Minibinder mutations against a Rikenella PepSY-like protein

The target is a PepSY-like domain-containing protein from uncultured Rikenella sp.

Target sequence: MKKLFFTLLFGAALGTTVFASPKSVATSDKNAAAIEKTVYTTDPTTLPTQAQAFLRKHFSTLTVHQIKVENEAEGREYDVKLAGGCEIDFDHRGEWTQVDCGRTAVPTSVLPERIARYVADHYPRQFVVSIERDADKYEVELSDKTDLEFDLRGDFLRID

Starting binder sequence: MSENEMILIELIEYYIEASDNLKKVQERIAKGATEDNLEIEESLLKLLKYYEYEIEKYYNKVQ

Predicted complex (target, then binder):
Amino acid sequence: MKKLFFTLLFGAALGTTVFASPKSVATSDKNAAAIEKTVYTTDPTTLPTQAQAFLRKHFSTLTVHQIKVENEAEGREYDVKLAGGCEIDFDHRGEWTQVDCGRTAVPTSVLPERIARYVADHYPRQFVVSIERDADKYEVELSDKTDLEFDLRGDFLRID
Amino acid sequence: MSENEMILIELIEYYIEASDNLKKVQERIAKGATEDNLEIEESLLKLLKYYEYEIEKYYNKVQ
């Protein structure tokens, strides 16, 4: 490994705390400041039990490269980066909200059966590279960058 | 390109991103340390150490 990466930072230990910055204060600053906190780890036991089970079921052979633990207004959220390029977002309960594999296929076992069938029937030369779900729909991206929407029952809604 | 080479490239990209994030957090700490920012900094330092180990490992595999 190159020694330039390991250059020790002999930073000045001098912290100056007497500066009062006269910034204009917006009335919403208190709310914004309370939300943002992102902590990084590679330890999968940090994840909710349901998220750990999801990874074991669908991604068991892949090493975790990064977990972001994010505090959002609606609760704690998790972003997991795996070796090979898949990234999975989980909500505070450990339910997945997005699986994005970049240019590689999302494992078929992740896909709702109706969505997988629709894609195989209508786009036989393509595969799913990203799937996202929210309260009312699935959004699916294919390998040719086609974007599809499905309802929560897995029925096709539209091409975007 | 081999799987090891692809993983090495991914790790280098993550190292660069984490290093940039560490720089940003350290700039915020210099303006006024908070408990939250100190915790974020500690987590990034540990993450960078992990990437250094993994980068060396995969670099040796691709030689």

All structures and binding effects here are model predictions, and experiments might show otherwise.

The first mutant has phenylalanine in place of Leu47, which lies against target Tyr40 and Gln66, and glycine in place of Glu56, which has no lasting contact. It is strongly disfavored by the calculation. No reliable binding mode emerges; the ring may crowd the interface, or glycine may weaken the binder's second helix.

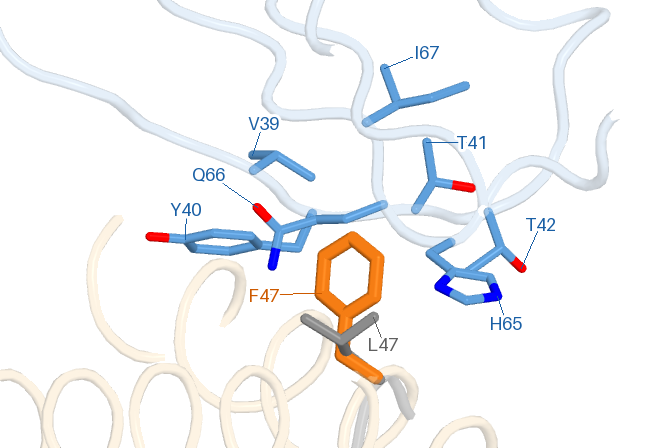
Phenylalanine in place of Leu47 near target Tyr40 and Gln66, with the old side chain gray, the new one orange and target residues blue. In every panel, a dashed line is a polar contact in that particular model; the discussion ignores those that don't recur across predictions.

Phenylalanine goes in place of Tyr51, which hydrogen bonds to target Gln66 and the backbone of target His65. Predicted affinity decreases sharply. The binder finds no dependable placement, suggesting that the starting design relies on this hydroxyl.

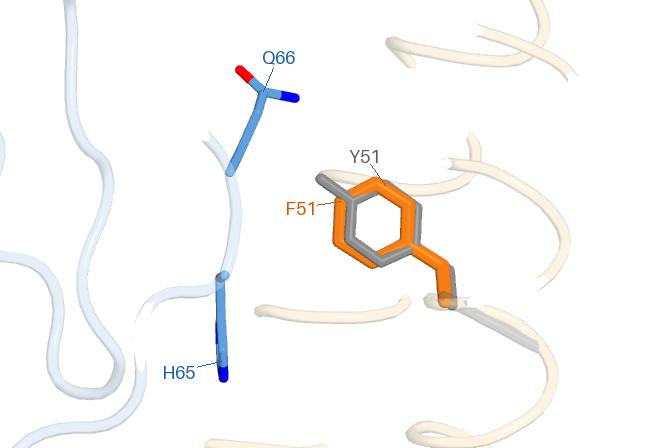
Phenylalanine in place of Tyr51, beside target His65 and Gln66.

With leucine in place of Glu39, which touches target Val39, predicted binding is essentially unchanged. The binder shifts and leucine meets target Lys37 as well as Val39, but the added contact brings no evident benefit.

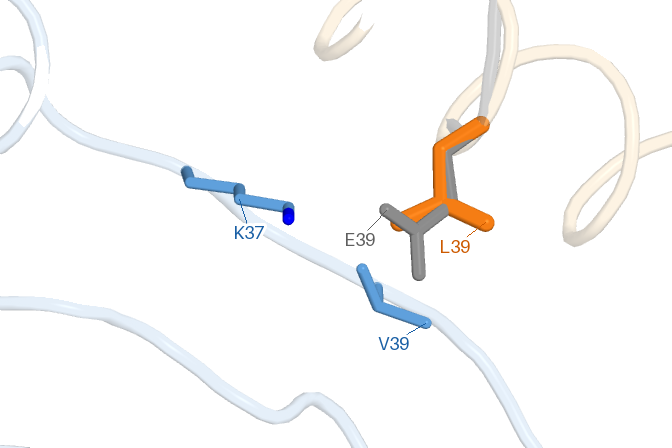
Leucine in place of Glu39, by target Lys37 and Val39.

Glutamate in place of Ile40, which rests on target Thr38, is combined with phenylalanine in place of Tyr51, the partner of target His65 and Gln66. The modelled interface improves greatly, and both mutations enter the running best. Glu40 still touches Thr38, while Phe51 only grazes its neighbors. In the shifted complex, binder Glu17 forms a salt bridge with target Lys81, and binder Tyr50 trades a hydrogen bond to the target Val64 backbone for one to His65. Since Phe51 alone was disfavored, Glu40 appears to make the difference, perhaps by encouraging a placement that needs no hydroxyl at 51.

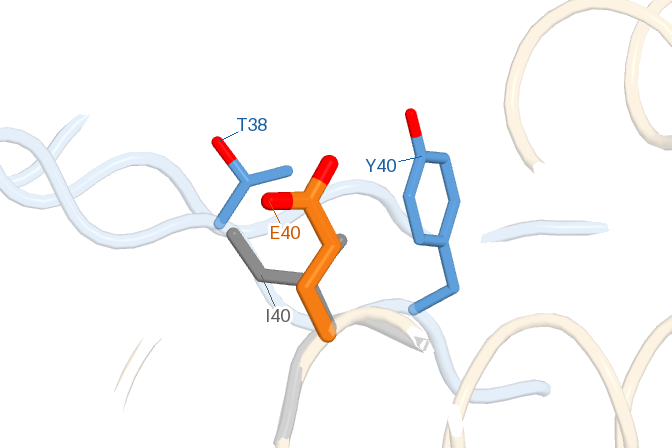
Glutamate in place of Ile40, near target Thr38 and Tyr40.

Threonine in place of Asn21 comes with isoleucine in place of Ser43. Both original residues hydrogen bond to target Tyr40, the serine to its backbone. Predicted binding is greatly reduced, and no credible complex results. Isoleucine has no hydroxyl and threonine is shorter than asparagine, so either bond may be lost.

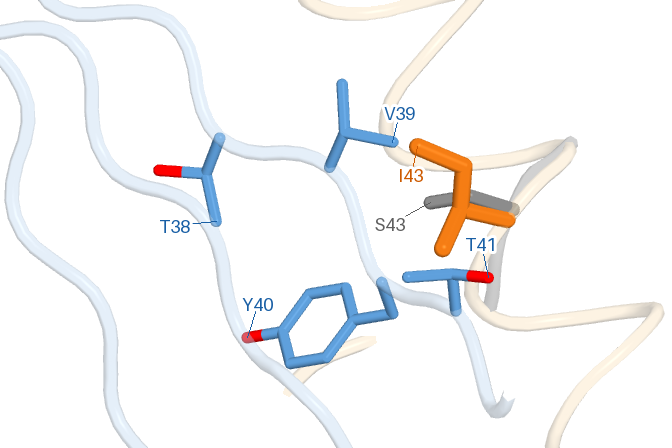
Isoleucine in place of Ser43, beside target Val39 and Tyr40.

The next mutant puts leucine in place of Tyr50, which contacts target Thr42 and hydrogen bonds to His65, and lysine in place of Tyr59, which touches target Lys2 and Phe6. The modelled interface deteriorates badly. Leu50 keeps only Thr42 and Lys59 has no regular partner, so the loss of either ring could be responsible.

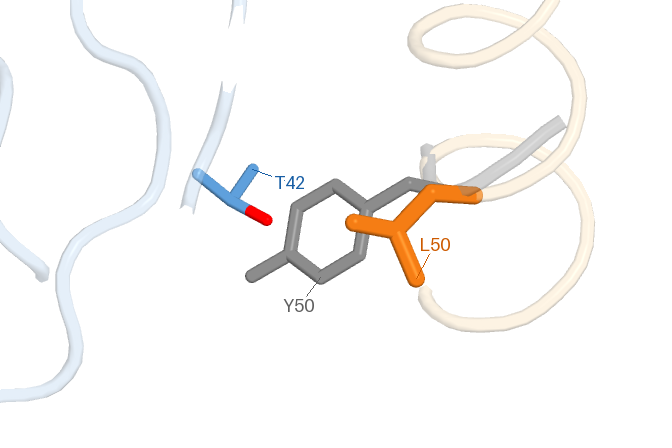
Leucine in place of Tyr50, next to target Thr42.

Serine goes in place of Glu40, on target Thr38, and methionine in place of Ile55, on target Phe6 and Phe10. Predicted affinity decreases by a wide margin. Ser40 hydrogen bonds to the target backbone at Ile35 and Thr38, and Met55 meets target Leu9 and Phe10. The binder moves, and its Asp36 and Glu39 lose target Lys37, which may outweigh the new bonds.

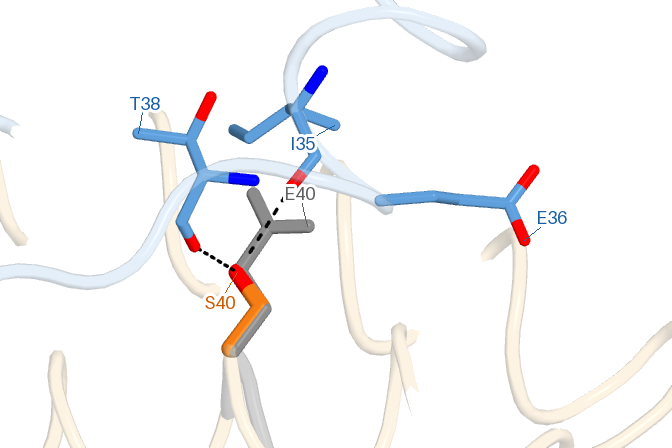
Serine in place of Glu40, with target Ile35, Glu36 and Thr38.

In the first helix, serine goes in place of Glu10, which touches target Ala83 and hydrogen bonds to the backbone of Gly84 and Gly85. The calculation favors this mutant, and Ser10 joins the running best. Serine retains the Gly84 bond, while binder Ile7 reaches Ala83 and binder Tyr14 gains contact with target Leu82 and a bond to the Gly85 backbone. The smaller side chain probably lets the helix settle against this loop.

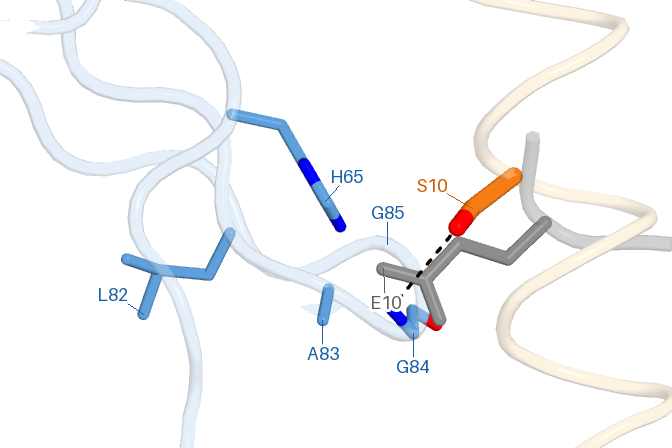
Serine in place of Glu10, by target Ala83, Gly84 and Gly85.

Glutamate is introduced in place of both Asp20, which has no regular target partner, and Asp36, which touches target Lys37. Predicted affinity stays about level. Glu36 keeps Lys37 and adds target Ile35, while Glu20 remains free, so both sites seem to accept a longer acid.

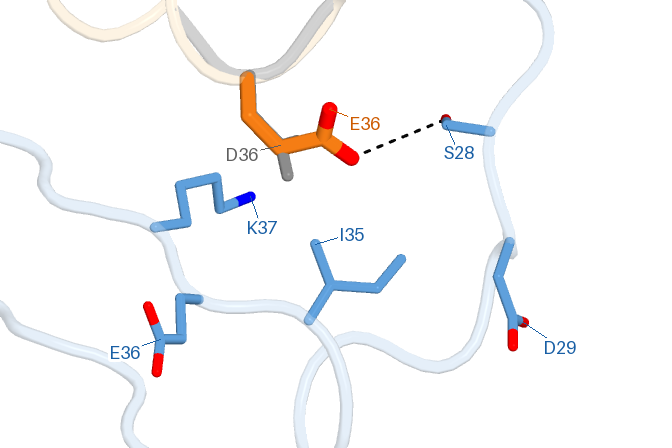
Glutamate in place of Asp36, near target Ile35 and Lys37.

Threonine in place of the unengaged Asp20 is paired with arginine in place of Leu47, which sits on target Tyr40 and Gln66. The calculation strongly disfavors the pair. Thr20 remains unengaged, and Arg47 adds hydrogen bonds to Gln66 and the target His65 backbone. However, binder Tyr14 and Asn21 lose their bonds to target Gly85 and Tyr40, and binder Glu17 approaches the like charge of target Glu87. Accommodating arginine may displace the first helix.

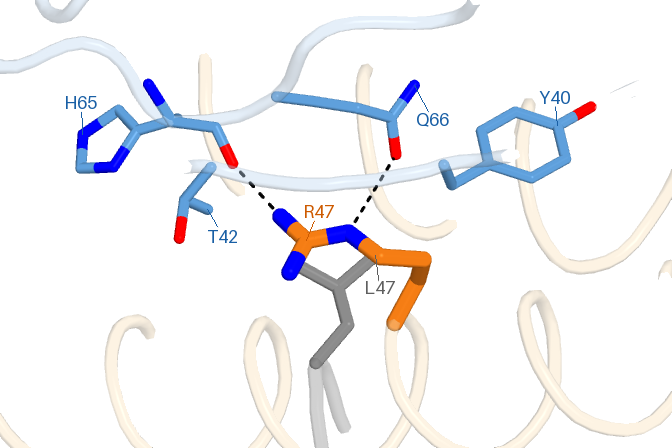
Arginine in place of Leu47, among target Tyr40, His65 and Gln66.

Aspartate goes in place of Glu17, the salt-bridge partner of target Lys81, and in place of Glu56, which just brushes target Lys2 and Phe6. Predicted binding is effectively unchanged. Asp56 has no lasting contact and Asp17 preserves the salt bridge, suggesting that either acid can serve at 17.

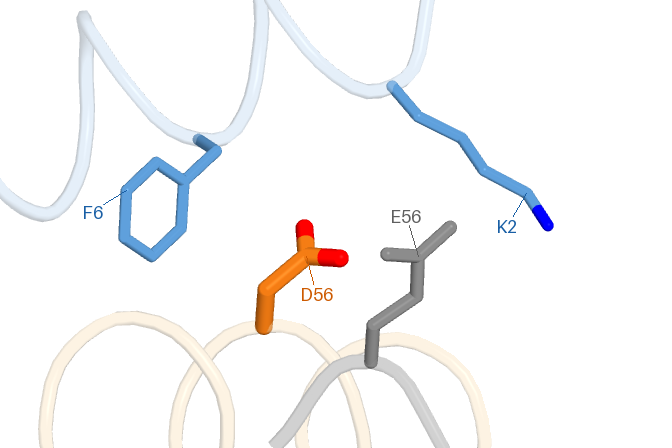
Aspartate in place of Glu56, near target Lys2 and Phe6.

This mutant has glutamate in place of Ser43, bonded to the backbone of target Tyr40, and tyrosine in place of Phe51, now resting on target His65. Predicted affinity decreases. Glu43 keeps the backbone bond and Tyr51 recovers its original hydrogen bonds, but the binder shifts and its Tyr14 loses the bond to target Gly85. The extra bulk at 43 or the restored hydroxyl may favor a poorer placement.

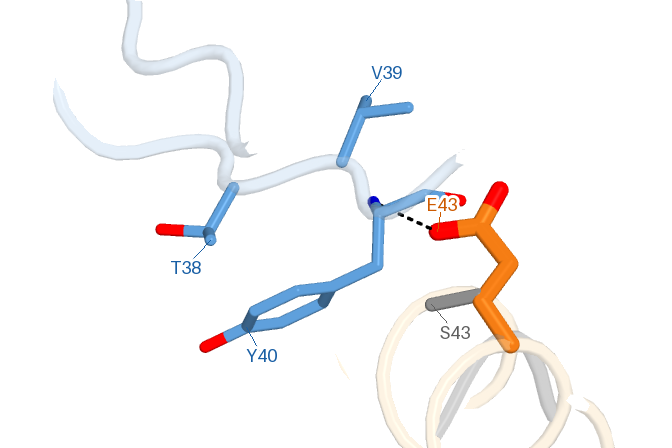
Glutamate in place of Ser43, beside target Val39 and Tyr40.

Lysine goes in place of Leu11, which lies against target His65. Predicted binding is much reduced. Lysine still touches the histidine, but binder Ile7 and Ser10 lose target Ala83 and Gly84. A compact nonpolar side chain probably seats this part of the helix better than a long, charged one.

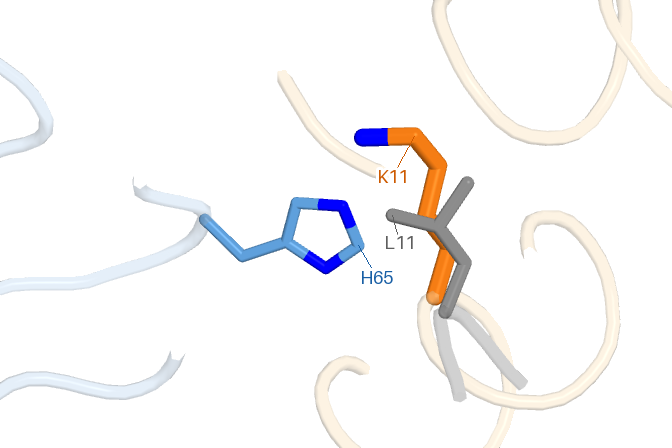
Lysine in place of Leu11, against target His65.

Aspartate in place of Ile12, which touches target Leu9, accompanies histidine in place of Tyr59, by now without a regular partner. The calculation shows no clear preference. Asp12 meets target Phe6 and His59 stays free, hinting that contact with the target's N-terminal helix contributes little.

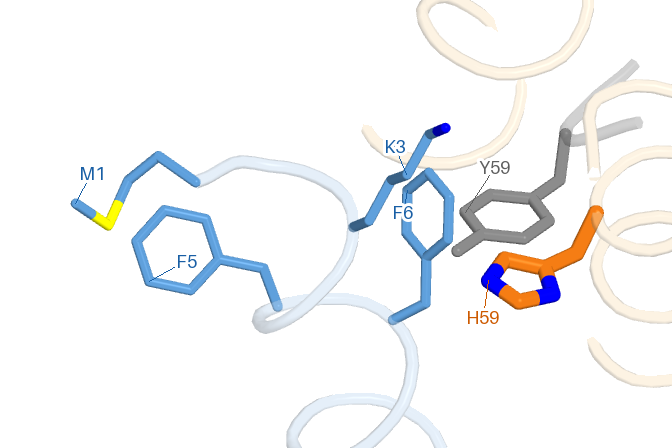
Histidine in place of Tyr59, near target Phe5 and Phe6.

Tryptophan goes in place of Tyr14, which contacts target His65 and Lys81 and hydrogen bonds to the backbone of Leu82 and Gly85. Alongside it is valine in place of Asn21, the hydrogen-bond partner of target Tyr40. The modelled interface deteriorates. Trp14 keeps His65 and Lys81 but makes neither backbone bond, Val21 scarcely reaches Tyr40, and binder Ser10 loses target Gly84. The missing hydrogen bonds are a plausible cause, though the two mutations cannot be separated.

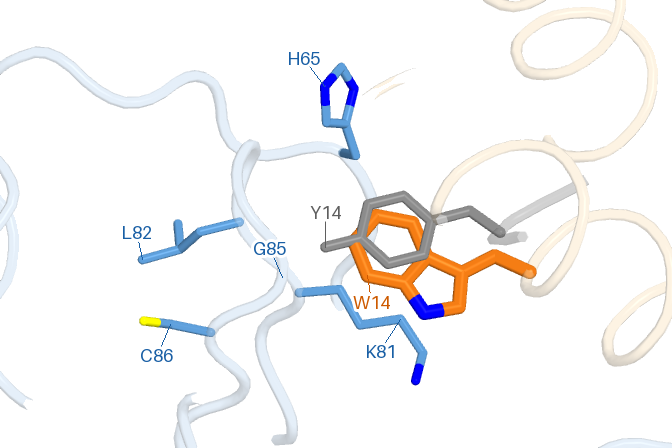
Tryptophan in place of Tyr14, among target His65, Lys81 and Gly85.

With alanine in place of Lys23, which has no lasting contact, and phenylalanine in place of Ile55, which only grazes target Leu9, predicted affinity hardly moves. Ala23 stays free, Phe55 meets target Phe10, and binder Glu54 gains a hydrogen bond to target His65. These additions apparently count for little.

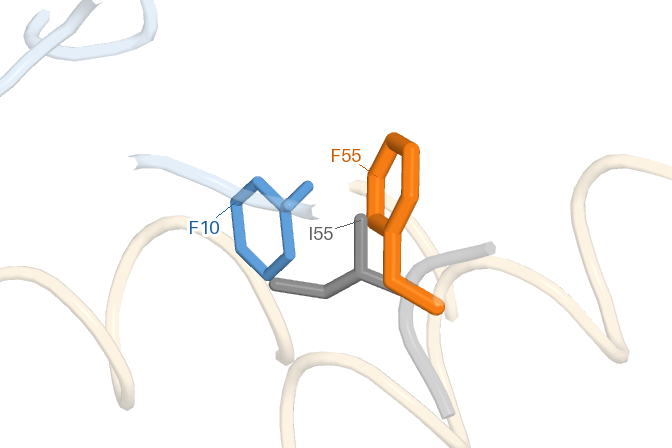
Phenylalanine in place of Ile55, next to target Phe10.

Alanine in place of Glu17, which pairs with target Lys81, is combined with serine in place of Glu40, on target Thr38. Predicted binding is sharply reduced. Ala17 loses the salt bridge, and Ser40 again bonds to the target backbone while binder Asp36 and Glu39 lose target Lys37. This recurring pattern casts suspicion on Ser40, although it is never tested alone.

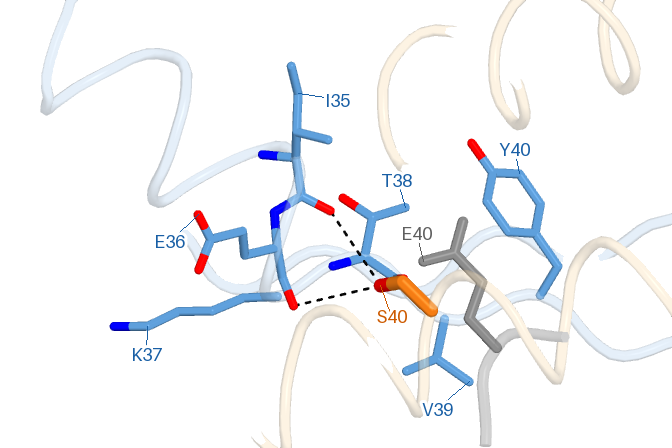
Serine in place of Glu40, by target Ile35, Glu36 and Thr38.

Phenylalanine goes in place of Tyr15, which rests on target Phe10. The modelled interface is about as good as before. The ring keeps Phe10 and adds target Ala13, so the hydroxyl seems dispensable.

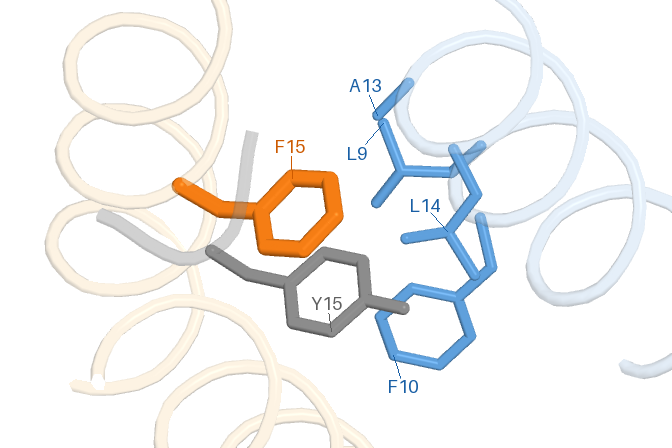
Phenylalanine in place of Tyr15, near target Phe10 and Ala13.

The best design overall carries serine in place of Glu10, glutamate in place of Ile40 and phenylalanine in place of Tyr51. Its interface is modelled with confidence, and its predicted binding is much improved over the start.

Final binder sequence: MSENEMILISLIEYYIEASDNLKKVQERIAKGATEDNLEEEESLLKLLKYFEYEIEKYYNKVQ

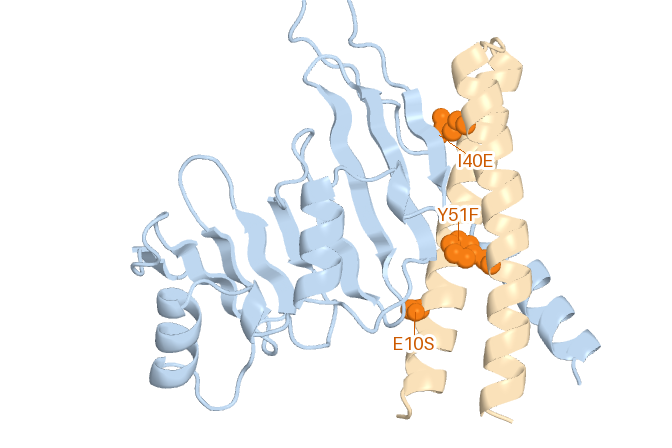
The final complex, with the target pale blue, the binder pale orange and the mutated side chains as orange spheres.

The predictions favor a binder that covers target Tyr40 and His65 while holding the Ala83 to Gly85 loop. On the first helix, that means a small serine at 10, leucine at 11 against His65, and tyrosine at 14 to bond to the target backbone. The preferred design also has an acid at 17 for target Lys81 and asparagine at 21 for Tyr40. On the second helix, it has Glu40 on target Thr38 with neighboring acids at Lys37, Ser43 and Leu47 on Tyr40, and Tyr50 and Phe51 on His65. Phe51 is favored only in the company of Glu40.

The calculation argues against lysine at 11 and, less directly because those mutations come in pairs, against serine at 40, larger residues at 43 or 47, and replacing Tyr14, Asn21 or Tyr50. Extra contacts with the target's N-terminal helix bring no clear predicted gain, and new hydrogen bonds seem a poor trade when they displace established ones.